User: How does this starting antibody Fv sit on its target, the HU family DNA-binding protein from Lactobacillus taiwanensis?

Starting design: VH: EVQLQQSGAELVKPGASVKLSCTASGFTITSSEMHWVKQRPEQGLEWIGRIYPSSGYTKYDPKFQGKATITADTSSNAAYLQLSSLTSEDTAVYFCARLGAPYNYWGQGTLVTVSS VL: DIVLTQSPASLAVSLGQRATISCRASESLQIAELNYLHWYQQKPGQPPKLLIYRASELKSGIPTRFSGSGSRTDFTLTINPVEADDVATYYCQQLLGSPVAFGGGTKLEIK

Target: MATIGKKELVKLIAAKMNTTQIEADKFVNTFIDVIESQVAEGNRVRLIGFGSFDKRDRGARRGLDIRSGKPITIPATTVPAFTSGLEFRKKVKKIAEESK

Modelled complex:
Amino acid sequence: MATIGKKELVKLIAAKMNTTQIEADKFVNTFIDVIESQVAEGNRVRLIGFGSFDKRDRGARRGLDIRSGKPITIPATTVPAFTSGLEFRKKVKKIAEESK
Amino acid sequence: EVQLQQSGAELVKPGASVKLSCTASGFTITSSEMHWVKQRPEQGLEWIGRIYPSSGYTKYDPKFQGKATITADTSSNAAYLQLSSLTSEDTAVYFCARLGAPYNYWGQGTLVTVSS
Amino acid sequence: DIVLTQSPASLAVSLGQRATISCRASESLQIAELNYLHWYQQKPGQPPKLLIYRASELKSGIPTRFSGSGSRTDFTLTINPVEADDVATYYCQQLLGSPVAFGGGTKLEIK
Repeated sequence: MATIGKKELVKLIAAKMNTTQIEADKFVNTFIDVIESQVAEGNRVRLIGFGSFDKRDRGARRGLDIRSGKPITIPATTVPAFTSGLEFRKKVKKIAEESK
Repeated sequence: EVQLQQSGAELVKPGASVKLSCTASGFTITSSEMHWVKQRPEQGLEWIGRIYPSSGYTKYDPKFQGKATITADTSSNAAYLQLSSLTSEDTAVYFCARLGAPYNYWGQGTLVTVSS
Repeated sequence: DIVLTQSPASLAVSLGQRATISCRASESLQIAELNYLHWYQQKPGQPPKLLIYRASELKSGIPTRFSGSGSRTDFTLTINPVEADDVATYYCQQLLGSPVAFGGGTKLEIK
């Protein structure tokens, strides 16, 4: 198993599109920036077949202070989320090997 | 079981057009790229192009620009290769394929014979 | 464009011996330690069959006498020992860049 970081992803995109790594890098950076800004503004970015980016609210809840063992309130928060689309999930799903 | 089932052999005249089909079963074509490959009698393999069926985006080898048109129909789970202005140089077996790895599948090939 | 140069064009090998086929790429096929070079076997009247993917990974169901090695620009398919069923044409293929490229092929025969 290999880890594909942003640098490697840029190389793959450039090769696939037959374009320069400089142009692919600009695209990747801009793509990320636009998704982040739209989600931060409360919008959903939906790429049909791939997935959706939005933000989700996590309600306040009770917890314990690790040091003291005393009850505390864990404050509400908002987090970014990705929900995979059906076609992406199908692509990742194992395909049965051809049998003889 | 995964299969790519291609349409039957074609015998056509020079100057005509032909449209070949490739129907997938065992996977949904929108989950992959679909490729077309040409093989002339007793010759090697030549990549024609590919389509991303989900978007309709295509990429061709420059040699086939203007000769080949690749399309897909997601509702029928099929890809198509149209060849125009046929000449004797177009006489070949044409394969559709999913060229990924480890999931690599080829159709049985369609023979196109261009005869005057 | 990435060009693949495959050698030899034909090869005659005795049963039980080793066959070695070379594929050289005009550009490196390696990204993140992955090499995007695949090997296919094709028998007359049949479509190509994937043997080895990413230079060295044996496709499920392919005999272990097939192996692949190499990285970046220089790659090798090895068949050891050669059996009668291995009479076929072998192709390397890069799936990194566009256009996709195949090697010119190597026809293996039993002498």

Model: The predictions cannot place it reliably, so its contacts are unknown. All structures and binding outcomes here are computed, and none has been checked by experiment. H: and L: mark the binder's heavy and light chains, unprefixed residues belong to the target, and numbering runs sequentially along each chain. Each design is built on and compared with the baseline, the best design so far.

User: Give a verdict on L:L34F: tighter, looser or the same binding?

Model: This CDR-L1 leucine has no known partner. Predicted binding is looser. With the larger, aromatic phenylalanine the binder still has no dependable placement, so contacts cannot explain the loss.

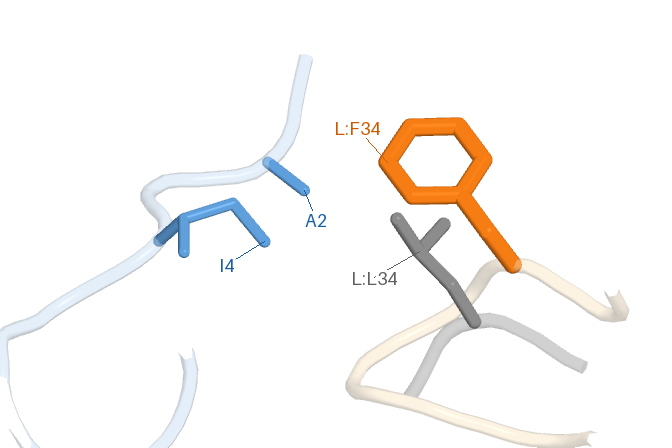
L:L34F with target residues A2 and I4, showing the old side chain in gray, the new one in orange and the target's residues in blue. Only one of the repeated predictions is pictured each time, with dashes for its possible hydrogen bonds; the description keeps to bonds found in a majority of the models.

User: How does H:S31G+H:R50H+H:Y103N+H:Y105E affect recognition of the target?

Model: The original residues span all three heavy-chain CDRs, with no assignable contacts. Recognition is predicted to suffer, and the binding mode stays unresolved. Trading two CDR-H3 tyrosines for smaller polar side chains may remove useful aromatic surface, but no single substitution can be blamed.

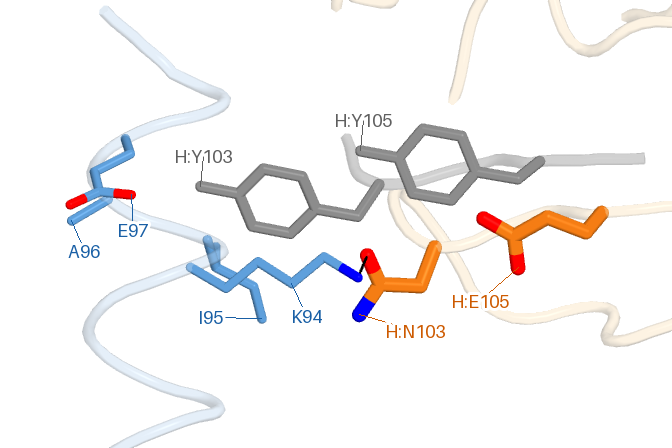
H:Y103N+H:Y105E with target residues K94, I95, A96 and E97.

User: Is L:L34F+L:L58R+L:S98I+L:P99L expected to be worse at binding than the baseline?

Model: What these light-chain CDR residues touch is unknown. Yes, it is predicted to be worse, again without a trustworthy complex. L:L34F is unfavorable alone and may contribute, and losing a proline could loosen CDR-L3.

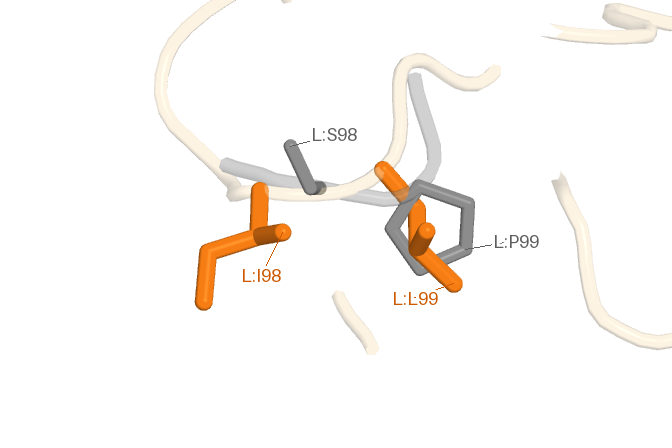
L:S98I+L:P99L with the two designs overlaid and no target residue near enough to draw.

User: In the predictions, does H:K59Y+H:R98W make the binder stick better?

Model: Aromatic rings replace positive charges in CDR-H2 and CDR-H3, neither with an established partner. No, computed binding gets worse. The placement remains uncertain, leaving no contacts to explain why.

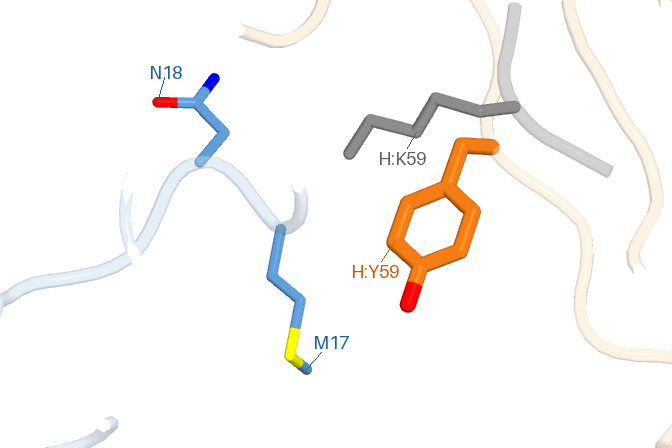
H:K59Y with target residues M17 and N18.

User: Is H:R50L+H:Y52F+H:Y103S+L:L34F an improvement or a regression?

Model: The old residues, in CDR-H2, CDR-H3 and CDR-L1, have no defined contacts. The prediction is a regression, with the complex still unsettled. Lost hydrogen-bonding groups in CDR-H2 might matter, but so might the missing CDR-H3 ring or L:L34F.

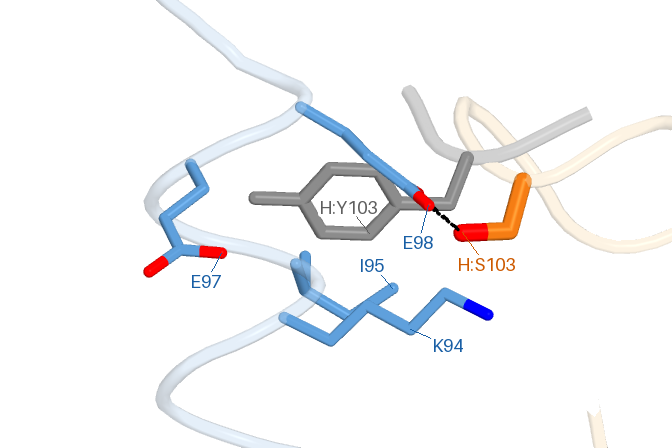
H:Y103S with target residues K94, I95, E97 and E98.

User: Tighter, looser or the same with H:T30N+L:L96V?

Model: Neither the CDR-H1 threonine nor the CDR-L3 leucine can be located against the target. Binding is expected to be looser. These modest chemical changes yield no reliable structure, so the cause is unclear. The starting design remains the baseline.

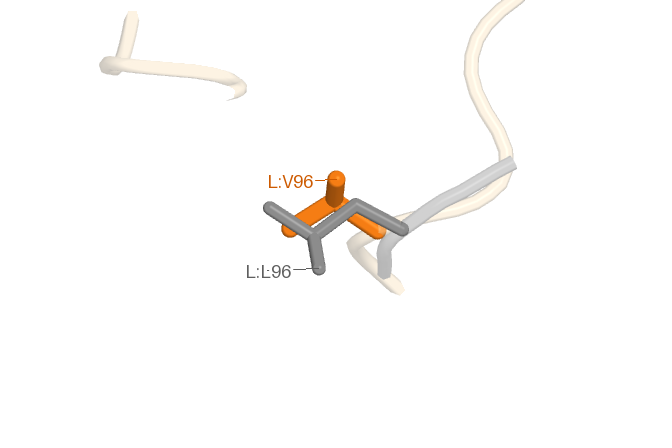
L:L96V with the two designs overlaid and no target residue within drawing distance.

User: What does H:R98L do to recognition?

Model: This arginine sits at the base of CDR-H3, with no known partner. Predicted recognition improves, and H:R98L enters the baseline. The binder now takes a definite position, although the leucine makes no lasting contact with the target. The benefit is probably indirect: a moderately sized, uncharged side chain may help the loop adopt a suitable shape. Tryptophan also removes the charge, yet that design fares worse, perhaps through its bulk or the accompanying H:K59Y.

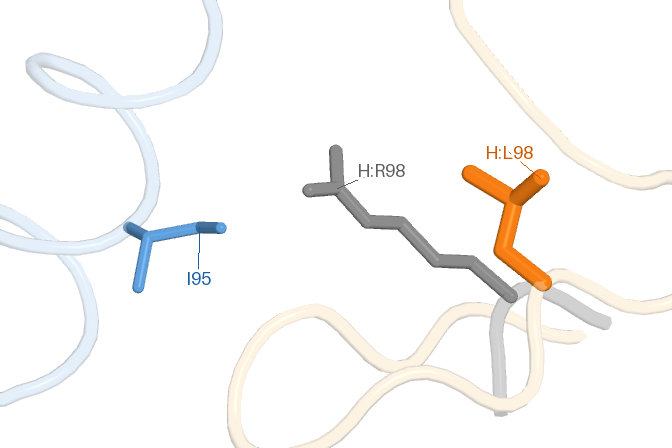
H:R98L with target residue I95.

User: Is H:K59W+H:P102K+L:A32R+L:K59R predicted to bind worse than the baseline?

Model: In the baseline, H:K59 grazes M17 and N18, H:P102 rests against I95 and E98, L:A32 lies against E8, and L:K59 forms a salt bridge with E98. Yes, predicted binding is far worse, and the binder loses its defined position. Positive charges near E8 and E98 look complementary, but every replacement is larger, so crowding is plausible. Lysine may also suit the hydrophobic I95 poorly.

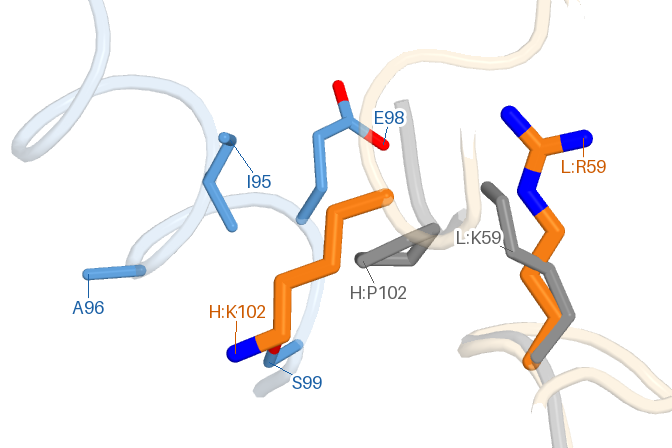
H:P102K+L:K59R with the two designs overlaid, alongside target residues I95, A96, E98 and S99.

User: Would H:K59F+H:G100V+H:Y103F+L:S60N help the binder hold on?

Model: Beforehand, H:K59 brushes M17 and N18, H:G100 has no consistent partner, H:Y103 leans on K94, and L:S60 in CDR-L2 just reaches E98 and K100. Yes, modelled binding improves, and all four substitutions carry forward.

H:F59 now sits against M17, H:V100 lightly contacts I95, and H:F103 keeps the K94 contact, which apparently needs no hydroxyl. L:N60 lies against K100 and hydrogen-bonds to its backbone. Added nonpolar contact and the new hydrogen bond could both help, but their shares cannot be separated.

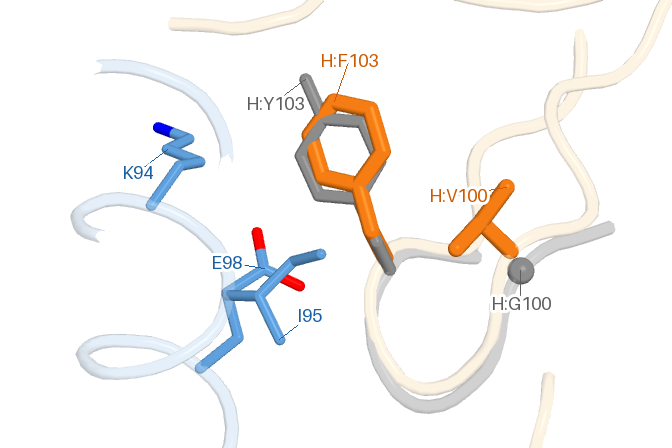
H:G100V+H:Y103F with target residues K94, I95 and E98.

User: In terms of binding, is H:P102M+H:N104P a step forward or back?

Model: Within CDR-H3, H:P102 now rests against E98, while H:N104 has no persistent target contact. It is a large predicted step forward, and the pair joins the baseline.

H:M102 presses against I95, as does its neighbor H:A101. H:F27 gains contact with K94 while H:F103 loses it. Flexible, nonpolar methionine plausibly helps the loop enclose I95 on the target's C-terminal helix. H:P104 has no stable partner either, so moving the proline may act by reshaping the loop. Neither substitution is tested alone.

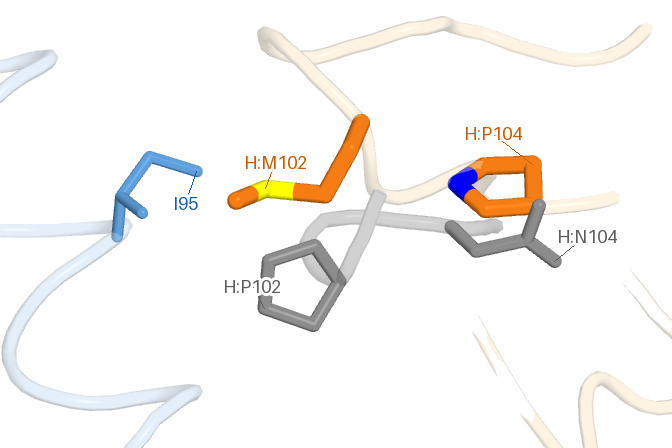
H:P102M+H:N104P with the two designs overlaid, alongside target residue I95.

User: What is the verdict on H:S31Y+H:V100G+L:A32L+L:S98H: tighter, looser or unchanged?

Model: H:S31 hydrogen-bonds through its backbone to K91, H:V100 now nestles against I95, and L:A32 meets E8. L:S98 hydrogen-bonds to the backbones of A15 and K16 and, through its own backbone, to N18. Predicted binding is far looser, with no credible placement left. Enlarging three small interface residues may obstruct close approach, while glycine removes nonpolar surface beside I95.

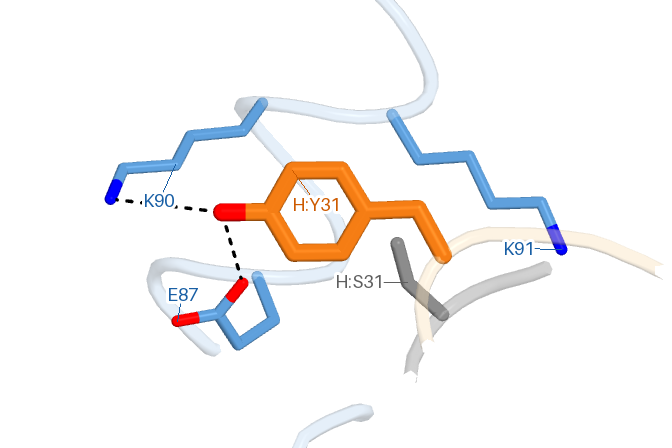
H:S31Y with target residues E87, K90 and K91.

User: Help me understand how H:Y52Q+H:A101V+L:I31W+L:L96I affects recognition.

Model: H:Y52 skims K16, and H:A101 touches I95. On the target's N-terminal helix, L:I31 fits against E8, K11 and L12, and L:L96 against A15. Recognition is predicted to suffer badly, and the new contacts cannot be resolved. Three replacements remain hydrophobic, so shape may be the problem: tryptophan is much larger, while valine and isoleucine branch close to the backbone. The lost tyrosine could also matter.

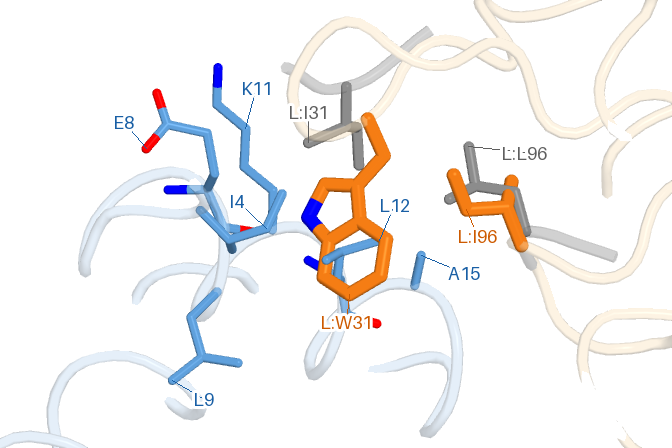
L:I31W+L:L96I with the two designs overlaid, alongside target residues including E8, K11, L12 and A15.

User: Is H:V100G+H:F103Y+L:L95I+L:S98T expected to be a worse binder than the baseline?

Model: H:V100 and H:F103 both contact I95, with H:F103 also meeting E98. L:L95 has no regular partner, and L:S98 hydrogen-bonds with A15, K16 and N18. Yes, it is computed to be far worse, though it keeps a defined position.

L:T98 preserves those hydrogen bonds and also rests against N18, L:I95 still lacks a regular partner, and H:F59 shifts from N18 to M17. However, H:G100 and H:A101 no longer engage I95, H:Y103 sits against K94 and E98, and H:F27 loses K94. Uncovering I95 is the likeliest cause, although no substitution is isolated.

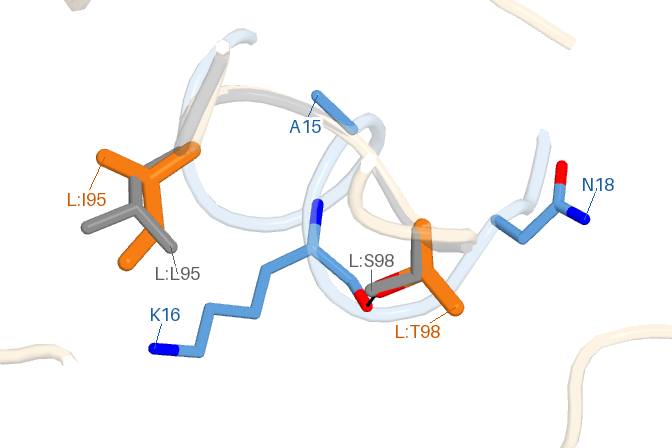
L:L95I+L:S98T with target residues A15, K16 and N18.

User: Is H:T28K predicted to make the binder stick better to the target?

Model: This CDR-H1 threonine makes only glancing contact with E87. No, predicted binding stays roughly level, so the baseline keeps threonine. The lysine forms a salt bridge with E87, and H:S31 gains a hydrogen bond to the same glutamate. The cost of shedding water and restraining a flexible lysine may offset these gains.

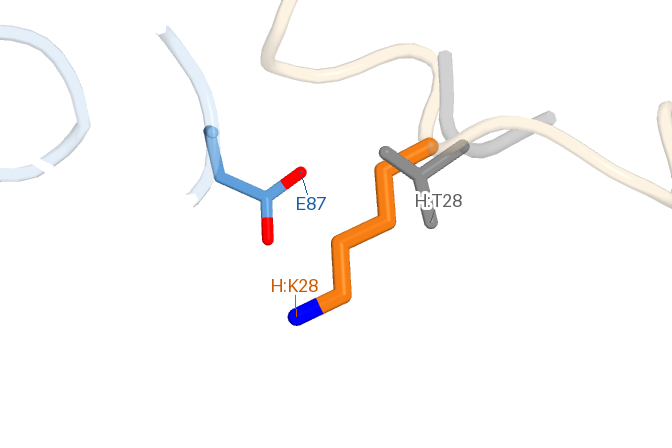
H:T28K with target residue E87.

User: Is H:F27Q+L:I31N+L:N60D+L:L96R an improvement or a regression over the baseline?

Model: H:F27 lies against K94, L:N60 against K100, and L:L96 against A15, while L:I31 spans E8, K11 and L12. It is a large predicted regression, leaving no reliable binding mode. Three hydrophobic side chains become polar or charged, which probably weakens the fit on both helices, and arginine seems a poor match for little A15. The aspartate's effect cannot be separated out.

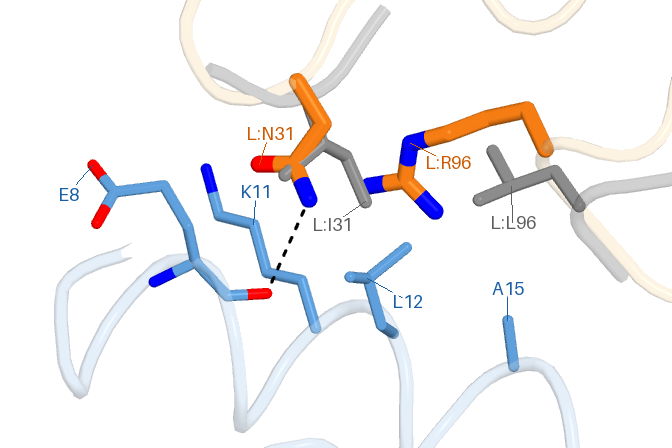
L:I31N+L:L96R with target residues E8, K11, L12 and A15.

User: Which design is best overall?

Model: The one carrying H:K59F+H:R98L+H:G100V+H:P102M+H:Y103F+H:N104P+L:S60N. It is predicted to bind far better than the start, with moderate confidence in the modelled interface.

Its sequence: VH: EVQLQQSGAELVKPGASVKLSCTASGFTITSSEMHWVKQRPEQGLEWIGRIYPSSGYTFYDPKFQGKATITADTSSNAAYLQLSSLTSEDTAVYFCALLVAMFPYWGQGTLVTVSS VL: DIVLTQSPASLAVSLGQRATISCRASESLQIAELNYLHWYQQKPGQPPKLLIYRASELKNGIPTRFSGSGSRTDFTLTINPVEADDVATYYCQQLLGSPVAFGGGTKLEIK

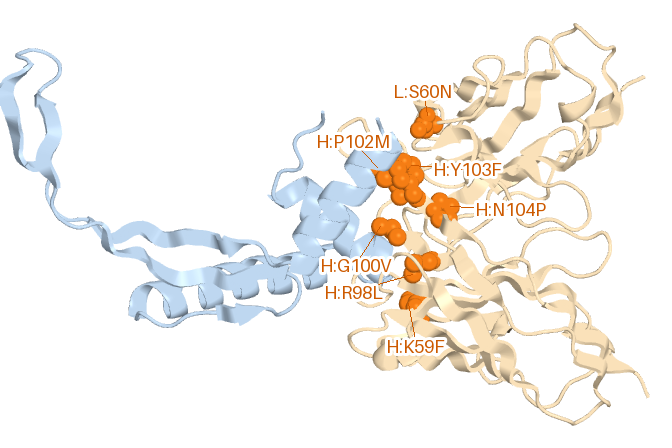
The whole final complex, with the target pale blue, the binder pale orange and side chains that differ from the start as orange spheres.

User: What does this target want from a binder?

Model: The predictions favor a nonpolar CDR-H3 cluster around I95, made of H:V100, H:A101, H:M102 and H:F103, with H:L98 and possibly H:P104 supporting the loop indirectly. Nearby, aromatic H:F27 covers K94, and L:N60 meets K100. E98 takes a hydrogen bond from H:Y105 and a salt bridge from L:K59.

On the N-terminal helix, they favor closely fitting, largely nonpolar side chains: L:I31 across E8, K11 and L12, small L:A32 at E8, L:Y36 at L12, and L:L96 at A15. The helix end takes polar partners, with H:E33 pairing with the charge of K16, H:R50 bonding to its backbone, and small L:S98 hydrogen-bonding with A15, K16 and N18. H:F59 at N18 and L:L34 at A2 contact the flanking loops.

The predictions disfavor designs that uncover I95, put bulky residues at snug positions, or make hydrophobic contacts polar, though these lessons all come from combined substitutions. An extra salt bridge at E87 brings no clear predicted gain.